The target is a Toprim domain-containing protein from Herelleviridae.

Target sequence: MVSVFIVEGWNDDKQLKFTYPDKLETIVTNGTKWHWKIRDKIQAKLDEGKQVYILTDPDAPGQAIADWLKSFFPELVQIDVPKEKACCMTGKRMKYGVEYMSRKDIRDMIGHLID

Starting nanobody, numbered sequentially along the chain: QVQLQESGGGLVQAGGSLRLSCAASGRTSSLLAMAWFRQTPGKEREFVAAIRLSTGVTLYADSVKGRLTISRGNAKNTVSLQMNVLKPDDTAVYYCAADERGGREWPDYWGQGTQVTVSS

A model of the two together, with the target as the first chain:
């Protein structure tokens, strides 16, 4: 069974699947809009016997999402995203996310969870 | 069943503050979370904030972070929304919502809504 990773945006999903084509699944929280539906999706994957990991952005909003999800699913493991490898300067602000990680850094982070 | 009653809405000047409250009654022991949504005419209801009743863990929409604060009230099964530095864009009907199942697209229970109007 493939591992399932909870990410915040579709660009995170794209970067993960670029690194591991056909080797993982994602559940996308779609950032800040809505989190009720995500709980149903998480439960469905758990019911299938899949391993589900939290891989939200290494910033305060991402941690809030992780804490929210763990309040319903305390068994979920949160992956420690290396902040210094998951960042990008966009104009005036430093932004964080898996979408900014190199494929090598993604493999270093989650390669042991694939297969 | 669960009934939700909002209070505290009204008219406020831009830059002002307002505190909304919501009390849940009925068969409330199964409630997991309570939340606030808002709606302007012609748009879908928009998530504002949620709180996990057992733990106090909160979640906010990006559009309101830092200005709006959800908290558990002093009475059981009561939540509040402290609204600071209000802008005309915050004008909406605010709905209290509650969820006992988790994983549904929309919360299980809804209040009638309370109007918040922010004048410029």
């Amino acid at each position: 069974m493939v591992s399932v990773f909870i990410v915040e945006g579709w660009n995170d999903d794209k970067q993960l699947k670029f690194t591991y084509p056909d080797k993982l699944e994602t559940i996308v929280t779609n950032g800040t809009k809505w989190h009720w539906k995500i709980r149903d999706k998480i439960q469905a994957k758990l019911d299938e016997g899949k391993q589900v990991y939290i891989l939200t952005d290494p910033d305060a909003p991402g941690q809030a999402i992780a804490d929210w999800l763990k309040s319903f699913f305390p068994e979920l493991v949160q992956i420690d995203v290396p902040k210094e490898k998951a960042c990008c300067m966009t104009g005036k602000r430093m932004k964080y996310g898996v979408e900014y990680m190199s494929r090598k850094d993604i493999r270093d982070m989650i390669g042991h969870l694939i297969d | 069943q669960v009934q939700l009653q909002e209070s505290g809405g009204g008219l406020v000047q831009a830059g002002g503050s307002l505190r909304l409250s919501c009390a849940a009654s009925g068969r409330t022991s199964s409630l997991l979370a309570m939340a606030w949504f808002r709606q302007t005419p012609g748009k879908e209801r928009e998530f504002v904030a949620a709180i996990r009743l057992s733990t106090g863990v909160t979640l906010y929409a990006d559009s309101v972070k830092g200005r709006l604060t959800i908290s558990r009230g002093n009475a059981k099964n009561t939540v509040s929304l402290q609204m600071n530095v209000l802008k005309p864009d915050d004008t909406a009907v605010y709905y209290c919502a509650a969820d006992e199942r988790g994983g549904r697209e929309w919360p299980d229970y809804w209040g009638q809504g309370t109007q918040v109007t922010v004048s410029s």

All structures and binding outcomes here were predicted from models of the complex, and none was measured.

## Step 1: T55R, D99E

In the binder's CDR2, T55 grazed target S71. D99, in CDR3, formed a salt bridge with target R39 and lay against target W36, hydrogen bonding to it. With T55R and D99E, predicted affinity decreased, and the starting design remained the parent.

R55 found no lasting contact. E99 kept the salt bridge and reached target F72 but left W36, suggesting that the longer acid fitted less well.

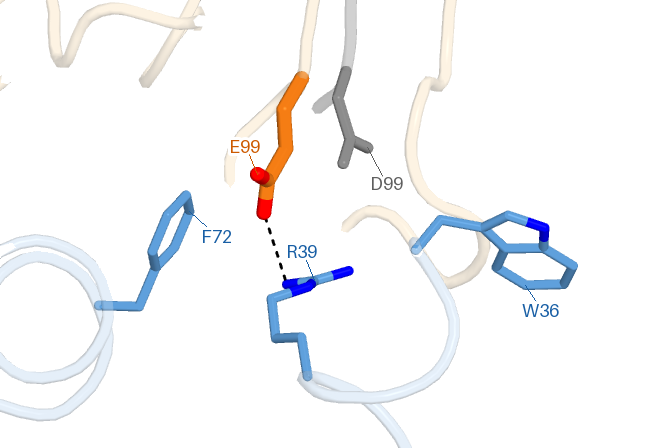
D99E beside target W36, R39 and F72, with the old side chain gray, the new one orange and target residues blue. Dashes in these pictures mark polar contacts in a single prediction; the discussion ignores those that don't recur across predictions.

## Step 2: I51E, L59G

Both mutations fell in CDR2, where I51 brushed target W68 and L59 rested against the target helix bearing A64, I65 and W68. The pair was predicted to destabilize the complex greatly and was dropped.

The variant could not be placed reliably. Glycine removes the leucine's hydrophobic surface, while glutamate may disturb a position that usually faces the nanobody core.

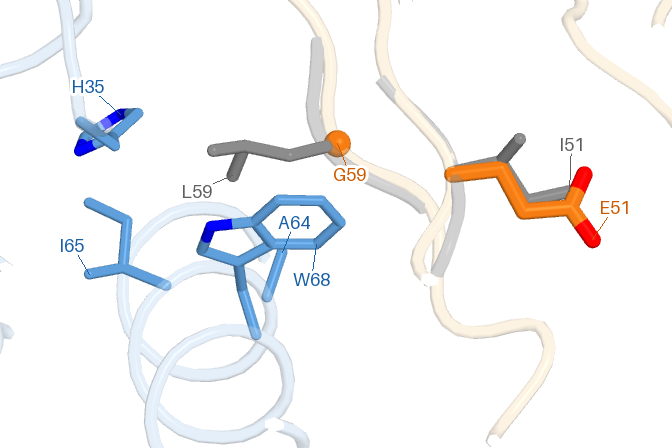
L59G and I51E overlaid on the parent's pose, near target A64, I65 and W68.

## Step 3: D99I, G103L

D99I replaced the CDR3 partner of target W36 and R39, and G103L altered a residue whose backbone hydrogen bonded to that of W36. Together they were predicted to be damaging, so the parent stayed.

No dependable binding geometry emerged. Isoleucine cannot form a salt bridge, and leucine may restrict a backbone shape that glycine allows.

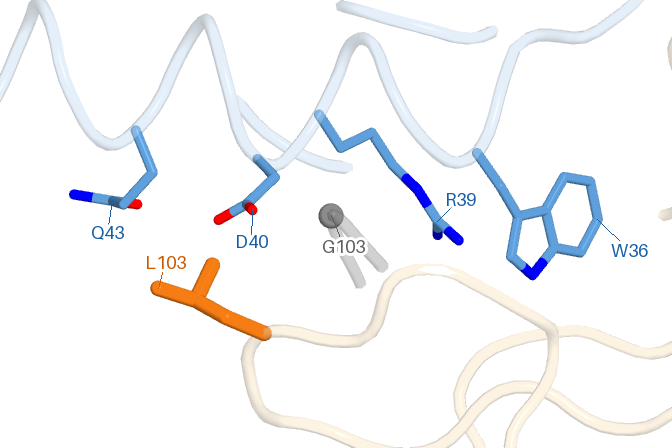
G103L overlaid on the parent's pose, near target W36, R39 and D40.

## Step 4: S29D, L32E, D99E

In CDR1, S29 had no steady partner and L32 leaned on target F72, while CDR3's D99 engaged target W36 and R39. Predicted affinity fell sharply with S29D, L32E and D99E, and the set was discarded.

The modeled placement was too uncertain to explain the loss, though D99E was shared with the unfavorable step 1.

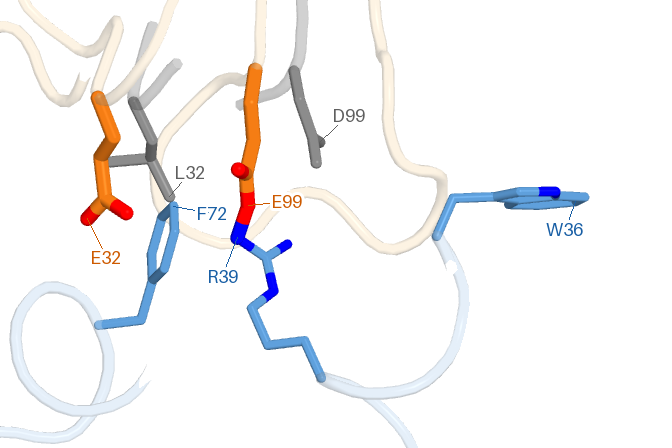
D99E and L32E with target W36, R39 and F72.

## Step 5: S29D, L32E, W106R

The same CDR1 mutations, at the free S29 and at L32 beside target F72, were combined with W106R in CDR3. W106 had only skimmed target W34 and W36. This combination was predicted to stabilize the complex and became the parent.

E32 kept the contact with F72 and added a salt bridge to target R39, plausibly because glutamate offers both a short hydrocarbon stretch and a charged tip. D29 stayed free, and R106 only grazed W36. The contrast with step 4 pointed to keeping D99, introducing R106, or both.

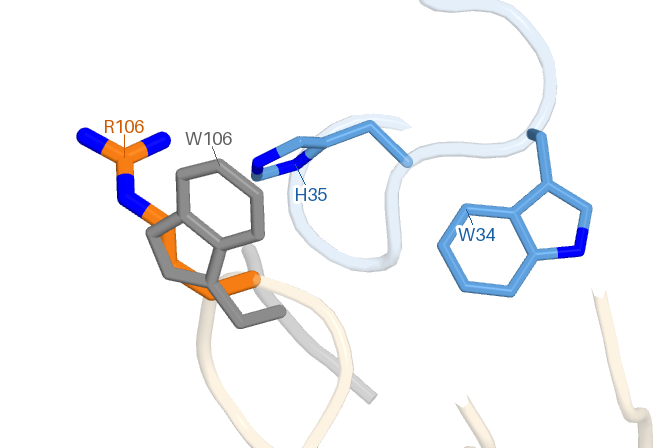
W106R beside target W34 and H35.

## Step 6: E32L, R106W

These reversions left only S29D in place. Binder E32 had contacted target R39 and F72, and R106 had lightly touched target W36. Predicted affinity decreased, so E32 and R106 were retained.

L32 still met F72 but lacked the salt bridge, W106 remained marginal, and framework F47 gained contact with target H35. S29D alone therefore did not reproduce the gain of step 5, which apparently needed E32, R106 or both.

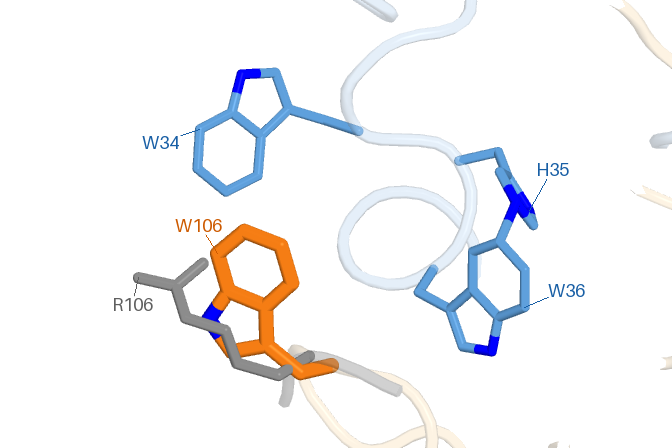
R106W beside target W34, H35 and W36.

## Step 7: R52K, T58P, L59F

Along CDR2, R52 lay against target S71 and F72, T58 brushed target W68, and L59 covered target A64, I65 and W68. Introducing R52K, T58P and L59F was predicted to be severely damaging, and none was kept.

The binder's position became uncertain. Proline may have distorted the strand, or phenylalanine may have fitted the helix poorly.

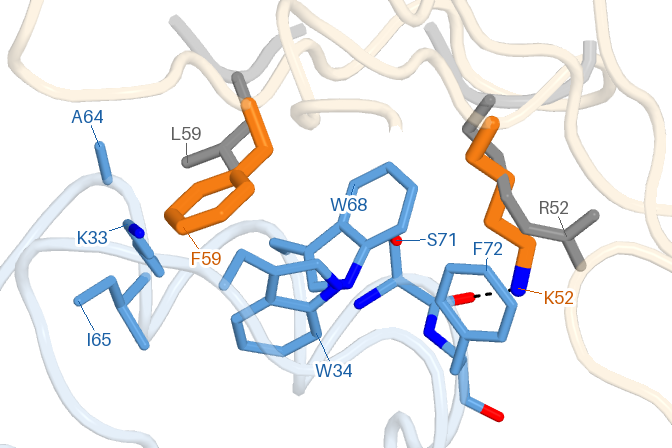
L59F and R52K with target A64, I65, W68, S71 and F72.

## Step 8: M34S, D99Y, E105N

Binder M34, in CDR1, made slight contact with target W34. In CDR3, D99 engaged target W36 and R39, while E105 had no regular partner. M34S, D99Y and E105N were predicted to destabilize the complex, leaving the parent unchanged.

The binder shifted, and its L59 left target A64. S34 made no steady contact, N105 reached target W36 and K37, and Y99 touched W36 without the salt bridge. The new contacts seemingly could not repay those losses.

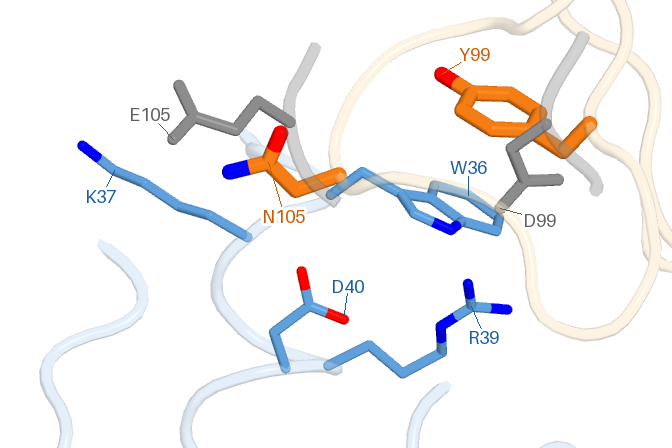
E105N and D99Y with target W36, K37, R39 and D40.

## Step 9: D99L, P107V

Both CDR3 residues sat against target W36, and D99 also paired with target R39. D99L with P107V brought a large decrease in predicted affinity and was set aside.

V107 still met W36, and L99 touched target W36, R39 and F72, while binder L59 lost target A64. Hydrophobic contact probably could not replace the charge pairing with R39, and losing proline may also have loosened the loop.

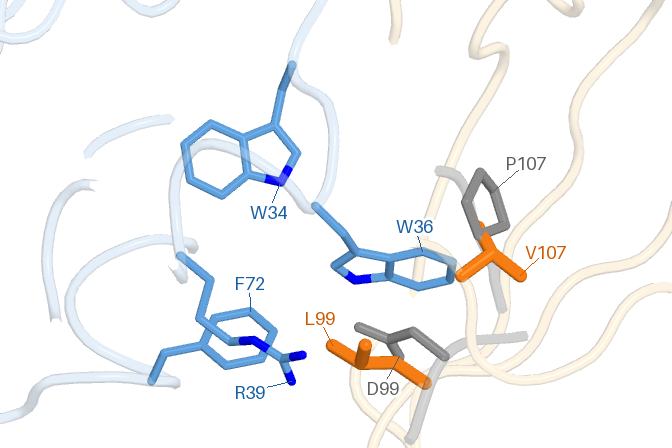
D99L and P107V with target W36, R39 and F72.

## Step 10: L59F, G103Y, E105W

Aromatic residues replaced CDR2's L59, which covered target A64, I65 and W68, and CDR3's G103 and E105. G103 had grazed target D40, and E105 had no stable contact. The complex was predicted to be strongly destabilized, and the parent stood.

No trustworthy arrangement was found. The rings may have crowded the interface or reshaped CDR3.

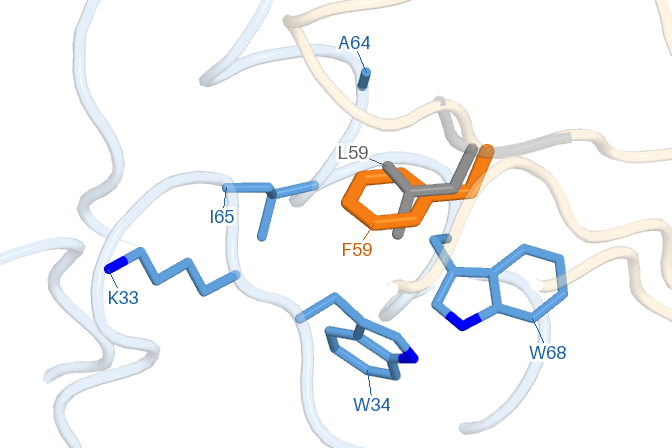
L59F with target A64, I65 and W68.

## Step 11: E32R, R106F

E32R reversed the charge of the CDR1 residue touching target R39 and F72, and R106F replaced the CDR3 residue skimming target W36. Predicted affinity dropped steeply, so neither was adopted.

R32 kept F72 but lost the salt bridge, and F106 remained peripheral. Framework D62 gained a hydrogen bond to target T32. Repulsion between R32 and R39 could explain why this fared worse than step 6, although position 106 also differed.

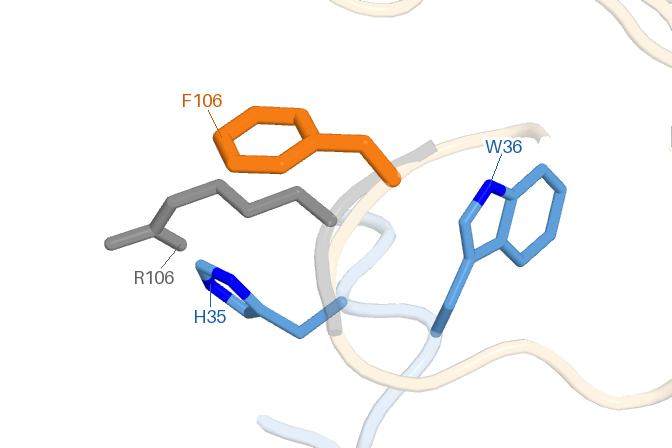
R106F beside target H35 and W36.

## Step 12: L59H, R104P

Binder L59 lay on target A64, I65 and W68, whereas CDR3's R104 had no persistent contact in this parent. L59H and R104P were predicted to be highly damaging and were not carried forward.

The model gave no clear placement. Histidine is rather polar for this hydrophobic patch, and proline could have constrained CDR3.

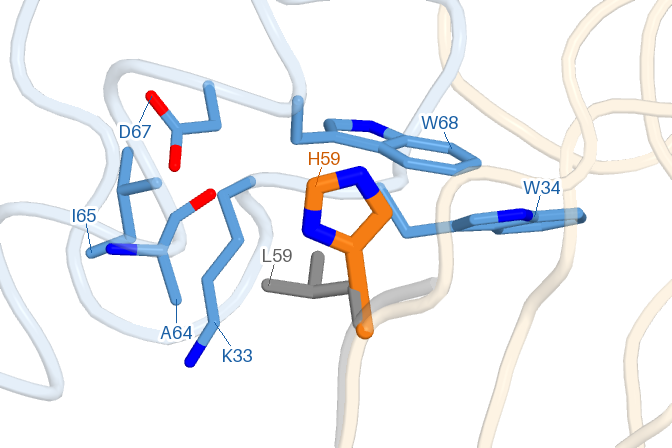
L59H overlaid on the parent's pose, near target A64, I65 and W68.

## Step 13: R52Y, E105I, P107I

CDR2's R52 contacted target S71 and F72, while in CDR3, E105 was unengaged and P107 rested on target W36. With R52Y, E105I and P107I, predicted affinity decreased greatly, and the parent was kept.

The docking was unreliable, leaving the cause open. As in step 9, removing P107 may have cost CDR3 its shape.

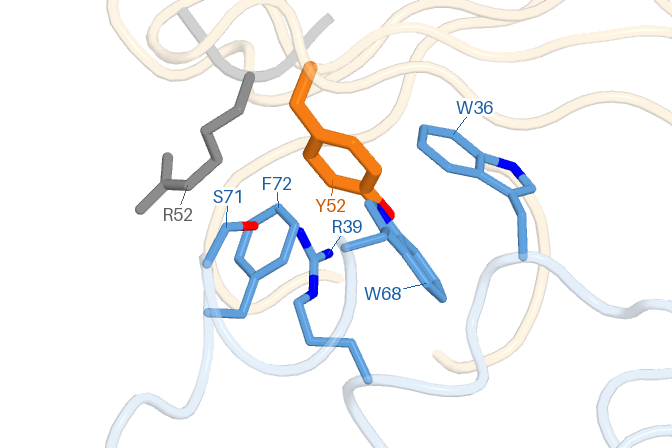
R52Y with target W68, S71 and F72.

## Step 14: A35W, L59P, D99R

Binder A35, in CDR1, touched target W34, L59 met target A64, I65 and W68, and D99 engaged target W36 and R39. A35W, L59P and D99R were predicted to destabilize the complex severely and were rejected.

No convincing complex resulted. Each mutation carried a plausible cost: bulk in a small space, proline in a strand, and a positive charge facing R39.

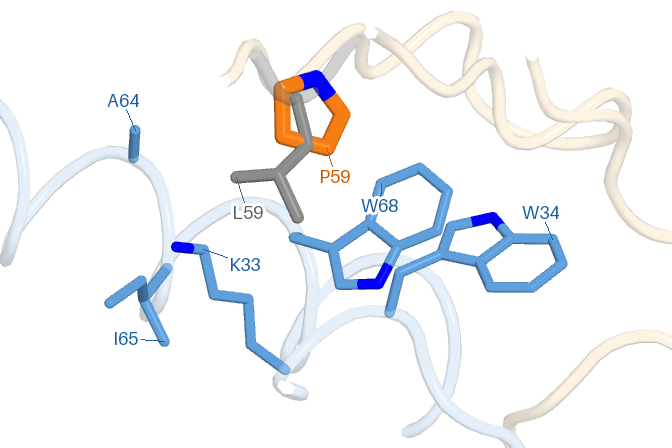
L59P overlaid on the parent's pose, near target A64, I65 and W68.

## Step 15: A50Y, V57P, L59M

In CDR2, A50 touched target W34 and W68, V57 met target D67, W68 and S71, and L59 covered target A64, I65 and W68. A50Y, V57P and L59M caused a large fall in predicted affinity, so the parent remained.

The binding mode was unresolved. Methionine is a mild substitute for leucine, so tyrosine's bulk or proline's rigidity may have mattered more.

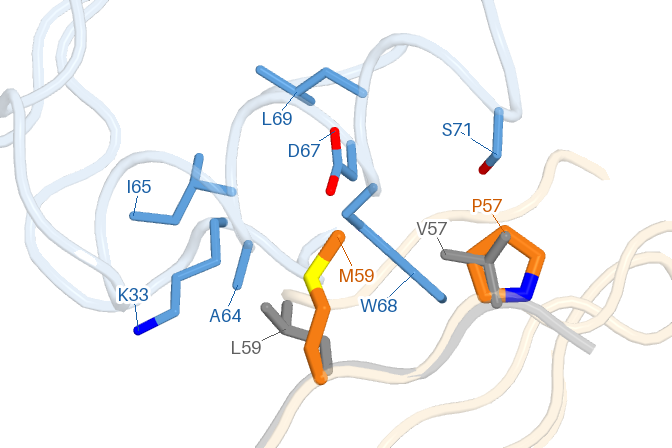
L59M and V57P overlaid on the parent's pose, near target A64, I65, D67, W68 and S71.

## Step 16: I51L, L59Y

Binder I51 lay at the edge of target W68, and L59 sat against target A64, I65 and W68. The pair I51L and L59Y was predicted to be very damaging and was dropped.

The variant had no well-defined position. Because I51L is conservative, suspicion fell on tyrosine, consistent with the other rings tried at 59.

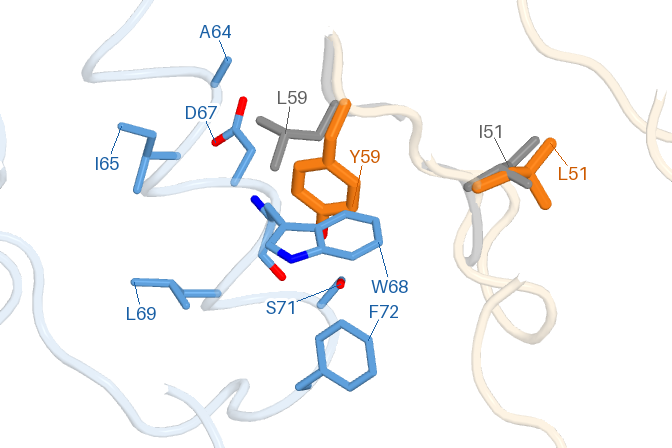
L59Y and I51L overlaid on the parent's pose, near target A64, I65 and W68.

## Step 17: R52N, T55R

In CDR2, R52 lay against target S71 and F72, and T55 brushed S71. R52N with T55R was predicted to be advantageous and became the parent.

N52 kept both contacts and hydrogen bonded to the side chain and backbone of S71. R55 settled against S71, and binder A33 gained contact with F72. A short amide may suit this site better than the lysine or tyrosine tried earlier, though it was not tested alone. T55R had also appeared in the unfavorable step 1, so its own contribution remained unclear.

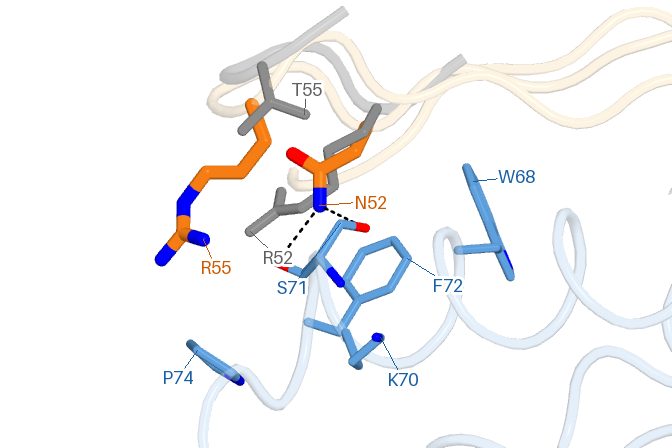
R52N and T55R with target W68, S71 and F72.

## The final design

The best design carried S29D, L32E, R52N, T55R and W106R: QVQLQESGGGLVQAGGSLRLSCAASGRTDSLEAMAWFRQTPGKEREFVAAINLSRGVTLYADSVKGRLTISRGNAKNTVSLQMNVLKPDDTAVYYCAADERGGRERPDYWGQGTQVTVSS

Its predicted affinity was far higher than the starting design's, with moderate confidence in the modeled interface. In this model, binder E32 touched target F72 without the earlier salt bridge, while R106 lay against target W36 and paired with D40, close to the like charge of R39.

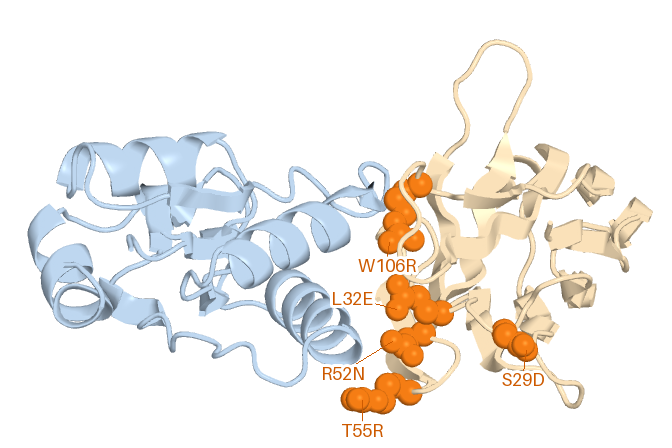
The final complex, with the target pale blue, the binder pale orange and side chains that differ from the start as orange spheres.

## What the target wants

The predictions favored a binder covering two helical patches. On the target helix from A64 to F72, they favored small A33 and A50, aliphatic V57 and L59, and a compact hydrogen-bonding N52 at target S71, accompanied by R55. Around target W36, R39 and D40, they favored a short acid at binder position 99, proline at 107, and E32 together with R106.

Every variant replacing L59, D99 or P107 was predicted to bind less well, although each also carried other mutations. The predictions likewise argued against a positive charge facing target R39, new prolines in CDR2 or CDR3, and bulky rings in place of the binder's small interface residues.